# Side-chain replacements in a minibinder against an Arthrobacter response regulator

The target is a response regulator with a CheY-like receiver domain and a winged-helix DNA-binding domain, from *Arthrobacter nitrophenolicus*.

Target sequence: MSAEKTAVVIEDDQDIAGLIKGVLGLCGIEAHTTASGEVGVISARQQVPDIVVLDHGLPGLNGLDVLRRIRSFSNMPVLMLTGYPHLADEFMAAGANAVMTKPFRPRSLMEHAQDMLAPHEGGA

Starting binder sequence: MSAVLRRLLRRLRRRIRRSKVSGRTKRRLFRLYRHGVSQAQAAPLNEPSIRKVQRLINQIAELVD

Computed backbone of the complex, before any changes:
Amino acid sequence: MSAEKTAVVIEDDQDIAGLIKGVLGLCGIEAHTTASGEVGVISARQQVPDIVVLDHGLPGLNGLDVLRRIRSFSNMPVLMLTGYPHLADEFMAAGANAVMTKPFRPRSLMEHAQDMLAPHEGGA
Amino acid sequence: MSAVLRRLLRRLRRRIRRSKVSGRTKRRLFRLYRHGVSQAQAAPLNEPSIRKVQRLINQIAELVD
């Protein structure tokens, strides 16, 4: 409560970005959205969010590329969104903490976010 | 705005208003509702665009129950 949780949401579809921001807000997570993978990488580095929600299907620098760049400097939690469920293993191998397929159920996003923000101290 | 989307948004607003959630949760749900209104107002009047916003509204509605 005294420490507000934050997120960076990297999603070029305004419908989906607004939905994600609203759902995270219901979880008490203040989200900042960007449509650009490159801006998203900069935001993740500078803002050090508690979670990144990252769509694979970005124009230009795609989500896998963004994930790899984030992993070059951080192990922060990353939830990947994809329209292609068969790519989940590849995203996990690249360092995603979880993968959710589109279209997604908003409650599933809540569950992933809450799980990713749960205390993991001492490998619990 | 499409008449279908206007009708769905009116129903969603009513469901949020009648929900038994905390005031904070209700305010956040209305913020999502306003996002839905914004997208419905911006949507071109063609079937794919209308269906896309309809899907969004239905996703928001899932959070009320």

All structures and outcomes here are computed predictions, and none has been measured in a laboratory.

## Aspartate 65 to tryptophan

The binder's last residue, Asp65, only grazes target Arg107. The variant ranks far worse than the starting design, which remains the baseline. No reliable complex is predicted, a result that so marginal a contact does not explain.

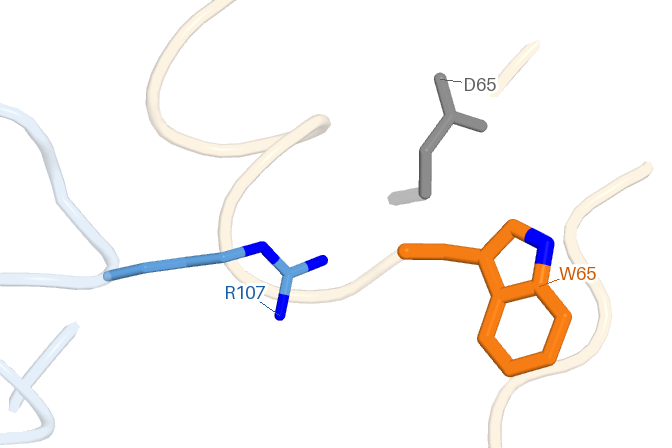
Aspartate 65 to tryptophan near Arg107, overlaid on the baseline pose, with the old side chain gray, the new one orange and target residues blue. In every panel, a dashed line is a polar contact in that particular model; a bond that most other predictions lack is treated as absent in the text.

## Lysine 52 to asparagine and glutamine 59 to methionine

On binder helix 3, Lys52 forms salt bridges with target Asp13 and Asp15, while Gln59 touches target Leu19 and Pro106 and hydrogen-bonds to the Phe104 backbone. The pair ranks far worse and cannot be placed with confidence. Losing either the charge or the hydrogen bond could be responsible.

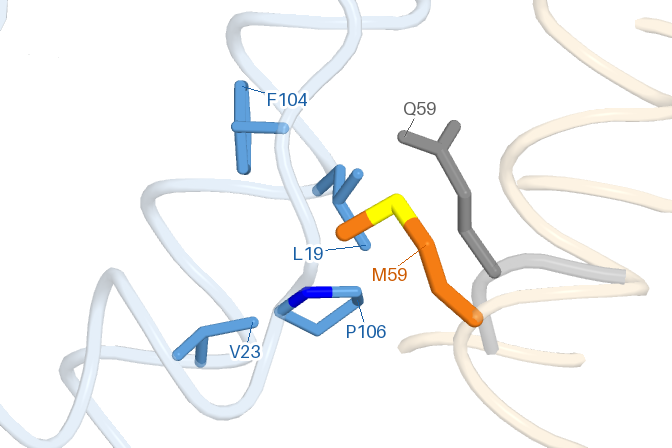
Glutamine 59 to methionine, overlaid on the baseline pose, with target Leu19, Phe104 and Pro106.

## Leucine 29 to valine

Leu29, on binder helix 2, rests against target Leu26. Valine ranks far worse, leaving the docking uncertain. It is shorter and less suited to a helix, so it may fall short of Leu26 or unsettle the fold.

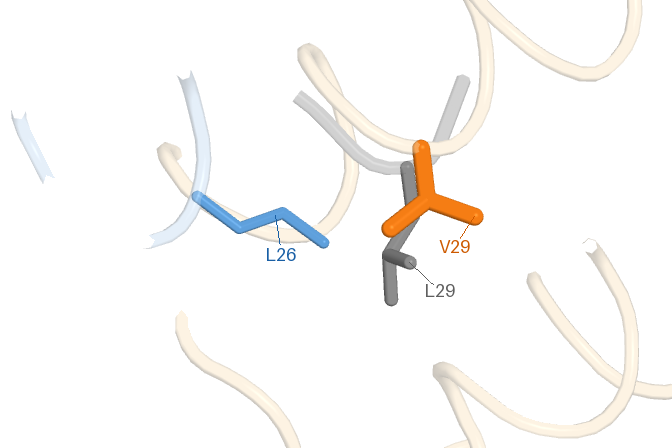
Leucine 29 to valine beside target Leu26.

## Arginine 28 to glutamine

Binder Arg28 lies against target Gly25 and Leu26 and hydrogen-bonds to the Gly25 backbone. This variant ranks better and becomes the baseline. Gln28 keeps the packing without the hydrogen bond, so a smaller, neutral side chain may simply suit this uncharged patch.

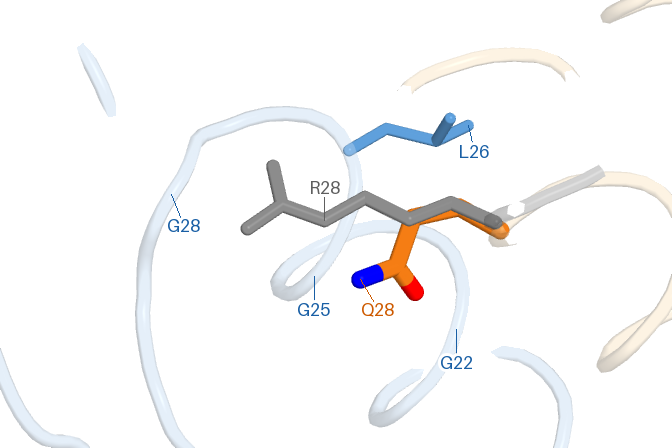
Arginine 28 to glutamine near target Gly22, Gly25 and Leu26.

## Glutamine 59 to methionine and glutamate 62 to glutamine

Binder Gln59 contacts target Leu19, Phe104 and Pro106. In this baseline, binder Glu62 forms a salt bridge with target Arg105, and its backbone bonds to Arg107. Replacing both ranks far worse, with no dependable arrangement of the chains. Met59 has now appeared in two poor variants, but losing the salt bridge could also matter.

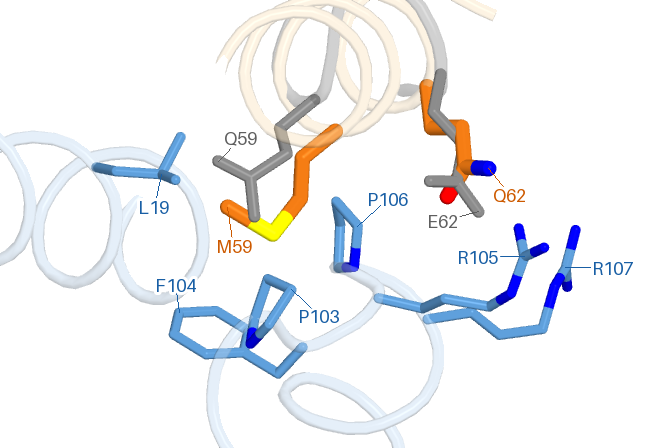
Glutamine 59 to methionine and glutamate 62 to glutamine, with target Leu19 and Pro103 through Arg107.

## Histidine 35 to phenylalanine

His35, on binder helix 2, covers target Asp15 and Gly18 and hydrogen-bonds to the backbone of Gln14 and Asp15. Phenylalanine ranks about the same, and the baseline is unchanged. The ring keeps the packing but not the bonds. Binder Gln39 trades its contact with target Gln14 for a hydrogen bond to Asp15, and binder Leu63 reaches target Val23, so gains may offset losses.

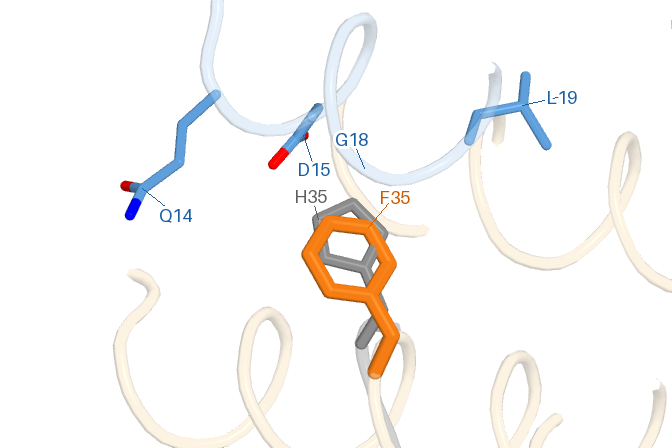
Histidine 35 to phenylalanine against target Gln14, Asp15 and Gly18.

## Leucine 63 to alanine

Near the end of binder helix 3, Leu63 touches target Leu26 and Pro106. With alanine the design ranks far worse and has no well-defined placement. A methyl group is probably too small to span these two nonpolar residues.

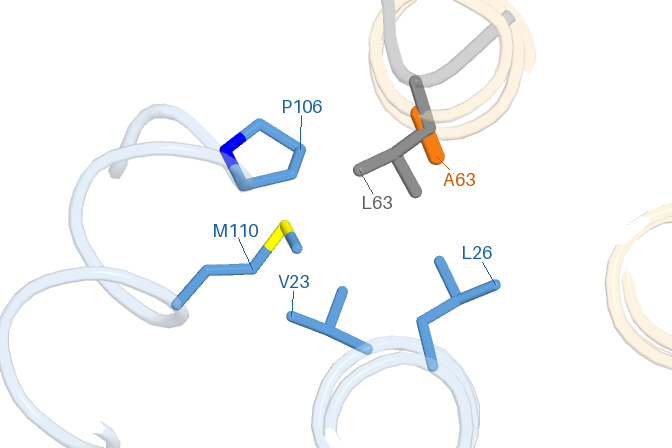
Leucine 63 to alanine, overlaid on the baseline pose, among target Val23, Leu26, Pro106 and Met110.

## Leucine 32 to proline and leucine 63 to phenylalanine

Binder Leu32 meets target Leu19 and Gly22, while binder Leu63 meets target Leu26 and Pro106. The combination ranks far worse, and no convincing complex emerges. Proline may break helix 2 and phenylalanine may crowd its site, but their effects cannot be separated.

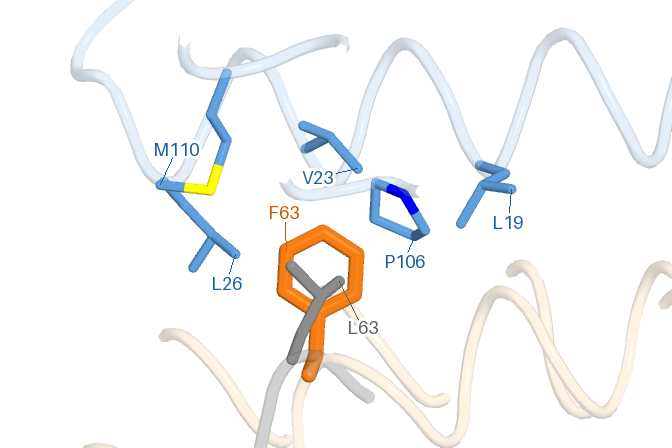
Leucine 63 to phenylalanine among target Leu19, Val23, Leu26 and Pro106.

## Glutamine 28 to aspartate and glutamate 62 to leucine

Binder Gln28 touches target Gly25 and Leu26, and binder Glu62 engages target Arg105 and Arg107. The variant ranks far worse, its position on the target unresolved. A charge against a nonpolar patch and a lost salt bridge are both plausible causes.

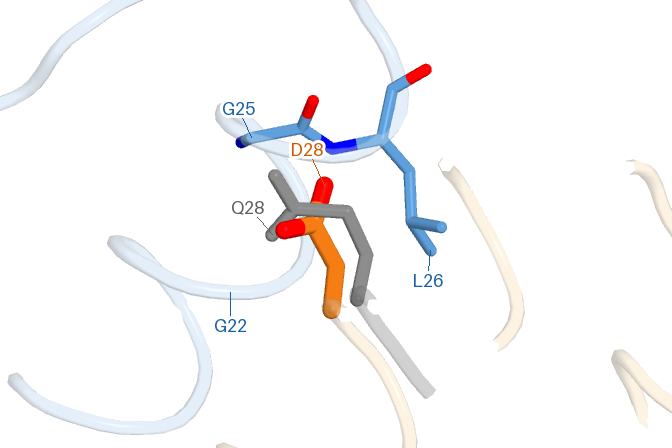
Glutamine 28 to aspartate, overlaid on the baseline pose, near target Gly22, Gly25 and Leu26.

## Glutamine 28 to arginine and glutamine 39 to arginine

Along binder helix 2, Gln28 contacts target Gly25 and Leu26, and Gln39 contacts target Gln14 and Asp15. Together the arginines rank far worse. Arg28 regains its bond to the Gly25 backbone, and Arg39 adds a hydrogen bond to Gln14 and a salt bridge with Asp15, while binder His35 loses its packing against Asp15. These contacts do not readily explain so large a drop.

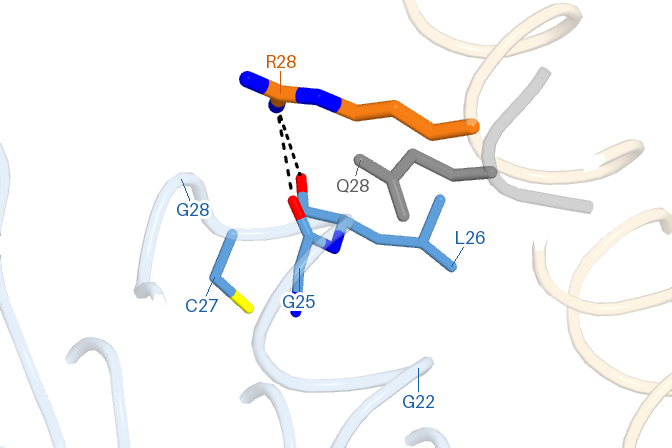
Glutamine 28 to arginine beside target Gly25, Leu26 and Cys27.

## Leucine 32 to methionine and histidine 35 to phenylalanine

Binder Leu32 sits over target Leu19 and Gly22, and one turn along, His35 meets target Gln14, Asp15 and Gly18. The pair ranks better, and both replacements enter the baseline.

Met32 leaves Leu19 and spans target Gly22 and Leu26, while Phe35 covers Asp15 and Gly18. Binder Gln28 gains a hydrogen bond to the Gly22 backbone, and binder Gln39 exchanges its packing for one to Asp15. Glycines leave a helix surface open, which may suit a flexible chain and a flat ring. Since Phe35 alone makes little difference, the gain likely comes from Met32 or from the pairing.

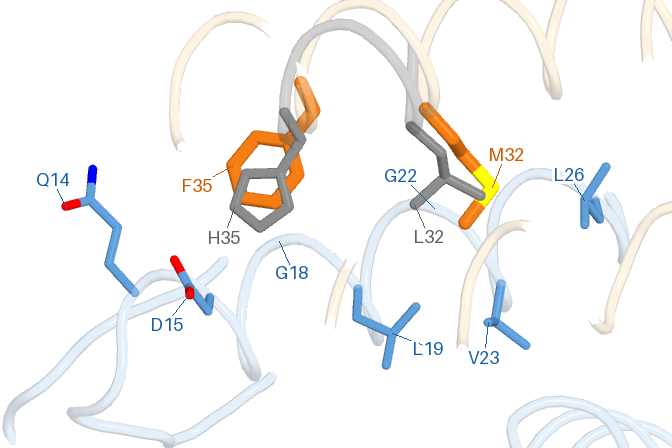
Leucine 32 to methionine and histidine 35 to phenylalanine along target Asp15, Gly18, Gly22 and Leu26.

## Glutamine 39 to arginine

Binder Gln39 now makes only a hydrogen bond to target Asp15. Arginine ranks better and is carried forward. It lies against target Gln14 and Asp15, hydrogen-bonding to the first and forming a salt bridge with the second, so complementary charge probably helps. The earlier drop with two arginines may therefore reflect Arg28 or the different neighbors at binder positions 32 and 35.

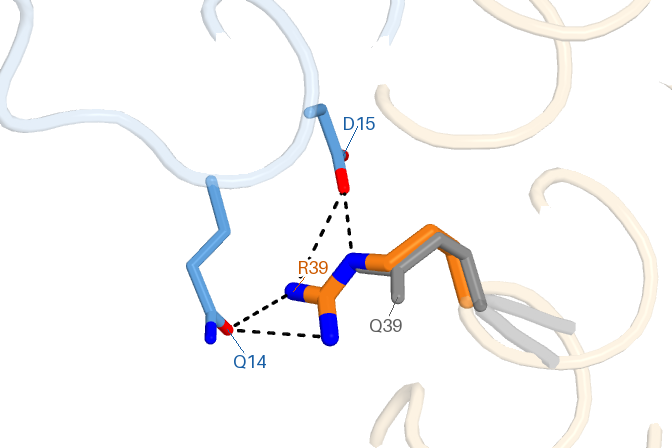
Glutamine 39 to arginine beside target Gln14 and Asp15.

## Proline 44 to glycine and asparagine 58 to aspartate

Neither Pro44, in a binder loop, nor Asn58, on helix 3, touches the target consistently. The variant ranks far worse and yields no trustworthy complex. Contacts offer no explanation, although a looser loop or an added charge could disturb the binder.

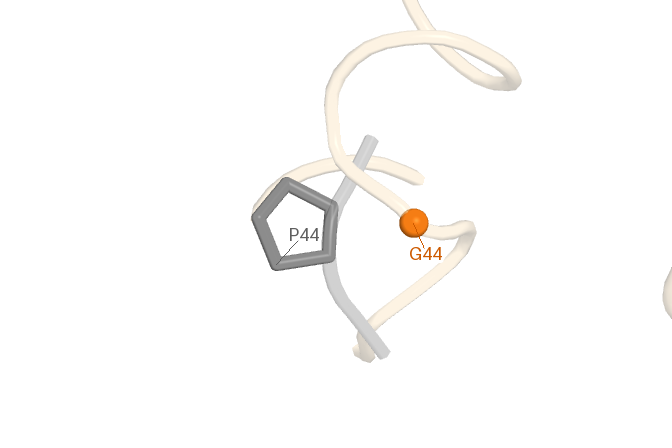
Proline 44 to glycine, with no target residue near enough to show.

## Leucine 63 to lysine

Binder Leu63 contacts target Leu26 and Pro106, and its backbone bonds to Arg107. Lysine ranks far worse, without a settled placement. Its charge probably fits poorly in a nonpolar site next to an arginine.

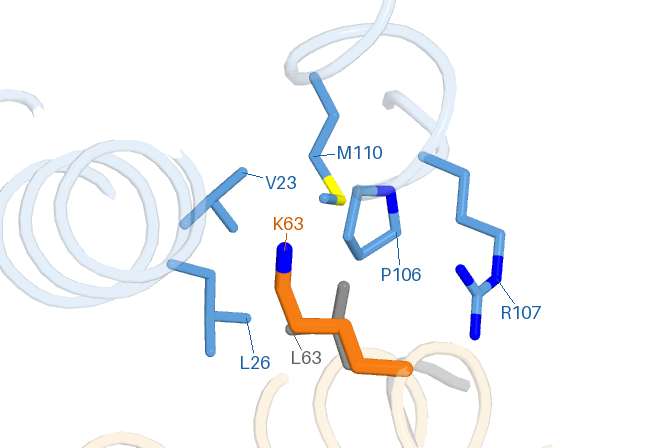
Leucine 63 to lysine, overlaid on the baseline pose, near target Leu26, Pro106 and Arg107.

## Phenylalanine 35 to tyrosine

Binder Phe35 lies over target Asp15 and Gly18. Adding a hydroxyl makes the design rank far worse. Tyr35 keeps the packing and bonds to the target's Gln14 backbone, but binder Gln28 and Gln59 lose their bonds to target Gly22 and Phe104, respectively. Accommodating the hydroxyl may shift the whole binder.

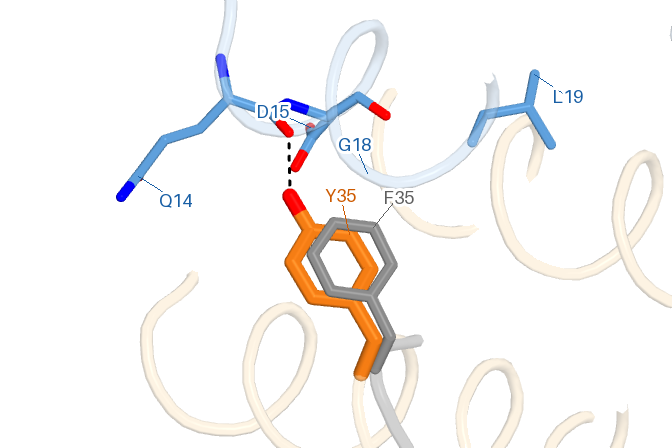
Phenylalanine 35 to tyrosine against target Gln14, Asp15 and Gly18.

## Glutamate 62 to glycine

In the current baseline, binder Glu62 contributes only a bond from its backbone to target Arg107. Glycine ranks worse. The bond survives, so the cost may lie in a less stable helix or weaker attraction to the nearby target arginines.

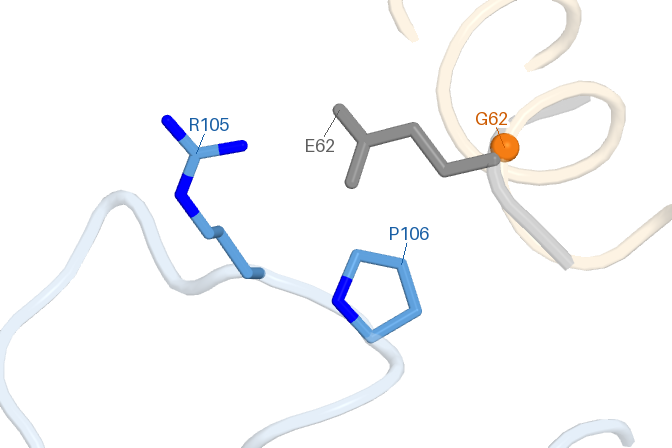
Glutamate 62 to glycine near target Arg105 and Pro106.

## Glutamine 59 to isoleucine and leucine 63 to isoleucine

Binder Gln59 and Leu63 both touch target Pro106, with Gln59 also reaching Leu19 and Phe104, and Leu63 reaching Leu26 and Arg107. The double replacement ranks far worse, and its docking is uncertain. Isoleucine's side chain cannot bond to the Phe104 backbone, and its branching may fit poorly at either position.

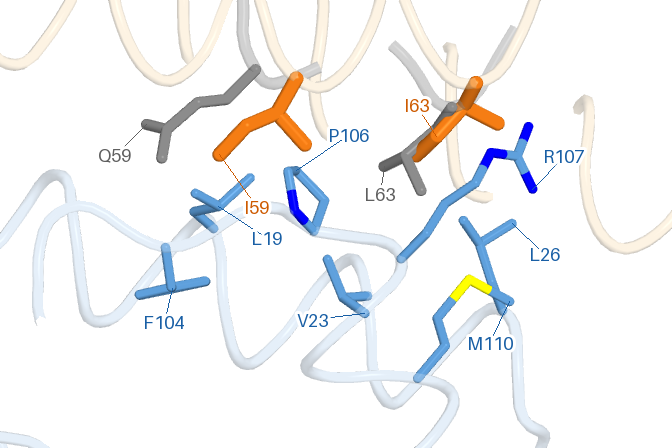
Glutamine 59 and leucine 63 to isoleucine, overlaid on the baseline pose, with target Leu19, Leu26, Phe104 and Pro106.

## Methionine 32 to glutamate

Binder Met32 spans target Gly22 and Leu26. With glutamate the variant ranks far worse. Glu32 touches only Gly22, and binder Gln28 loses its bond there. New contacts from binder Leu63 to target Val23 and from the binder's Asp65 backbone to target Arg107 do not compensate. Stripping water from a carboxylate on this nonpolar surface is probably costly.

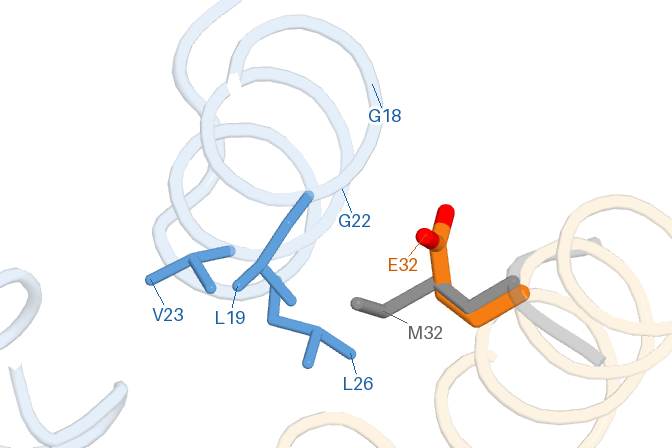
Methionine 32 to glutamate over target Leu19, Gly22 and Leu26.

## What the target wants from a binder

The best design ranks far better than the start and has a confidently predicted interface. It combines arginine 28 to glutamine, leucine 32 to methionine, histidine 35 to phenylalanine and glutamine 39 to arginine.

Final binder sequence: MSAVLRRLLRRLRRRIRRSKVSGRTKRQLFRMYRFGVSRAQAAPLNEPSIRKVQRLINQIAELVD

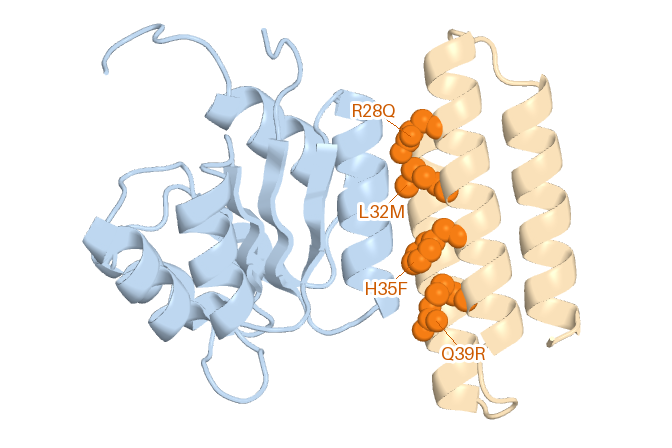
The final complex, with the target pale blue, the binder pale orange and side chains that differ from the start as orange spheres.

The predictions favor uncharged cover for the target helix bearing Gly18, Leu19, Gly22 and Leu26. The binder supplies it with Gln28, Leu29, Met32 and Phe35 from one helix, and Leu63 and the untested Leu56 from the other. They also favor positive charge from binder Arg39 near target Asp15. Binder Lys52 pairs with target Asp13 and Asp15, and binder Gln59 offers an amide to the target's Phe104 backbone, although neither is tested alone.

The predictions disfavor shorter side chains at binder positions 29 and 63, glutamate at 32, lysine at 63, a ring hydroxyl at 35 and glycine at 62. An added hydrogen bond does not by itself improve predicted binding, and residues with little target contact cannot be assumed free to change.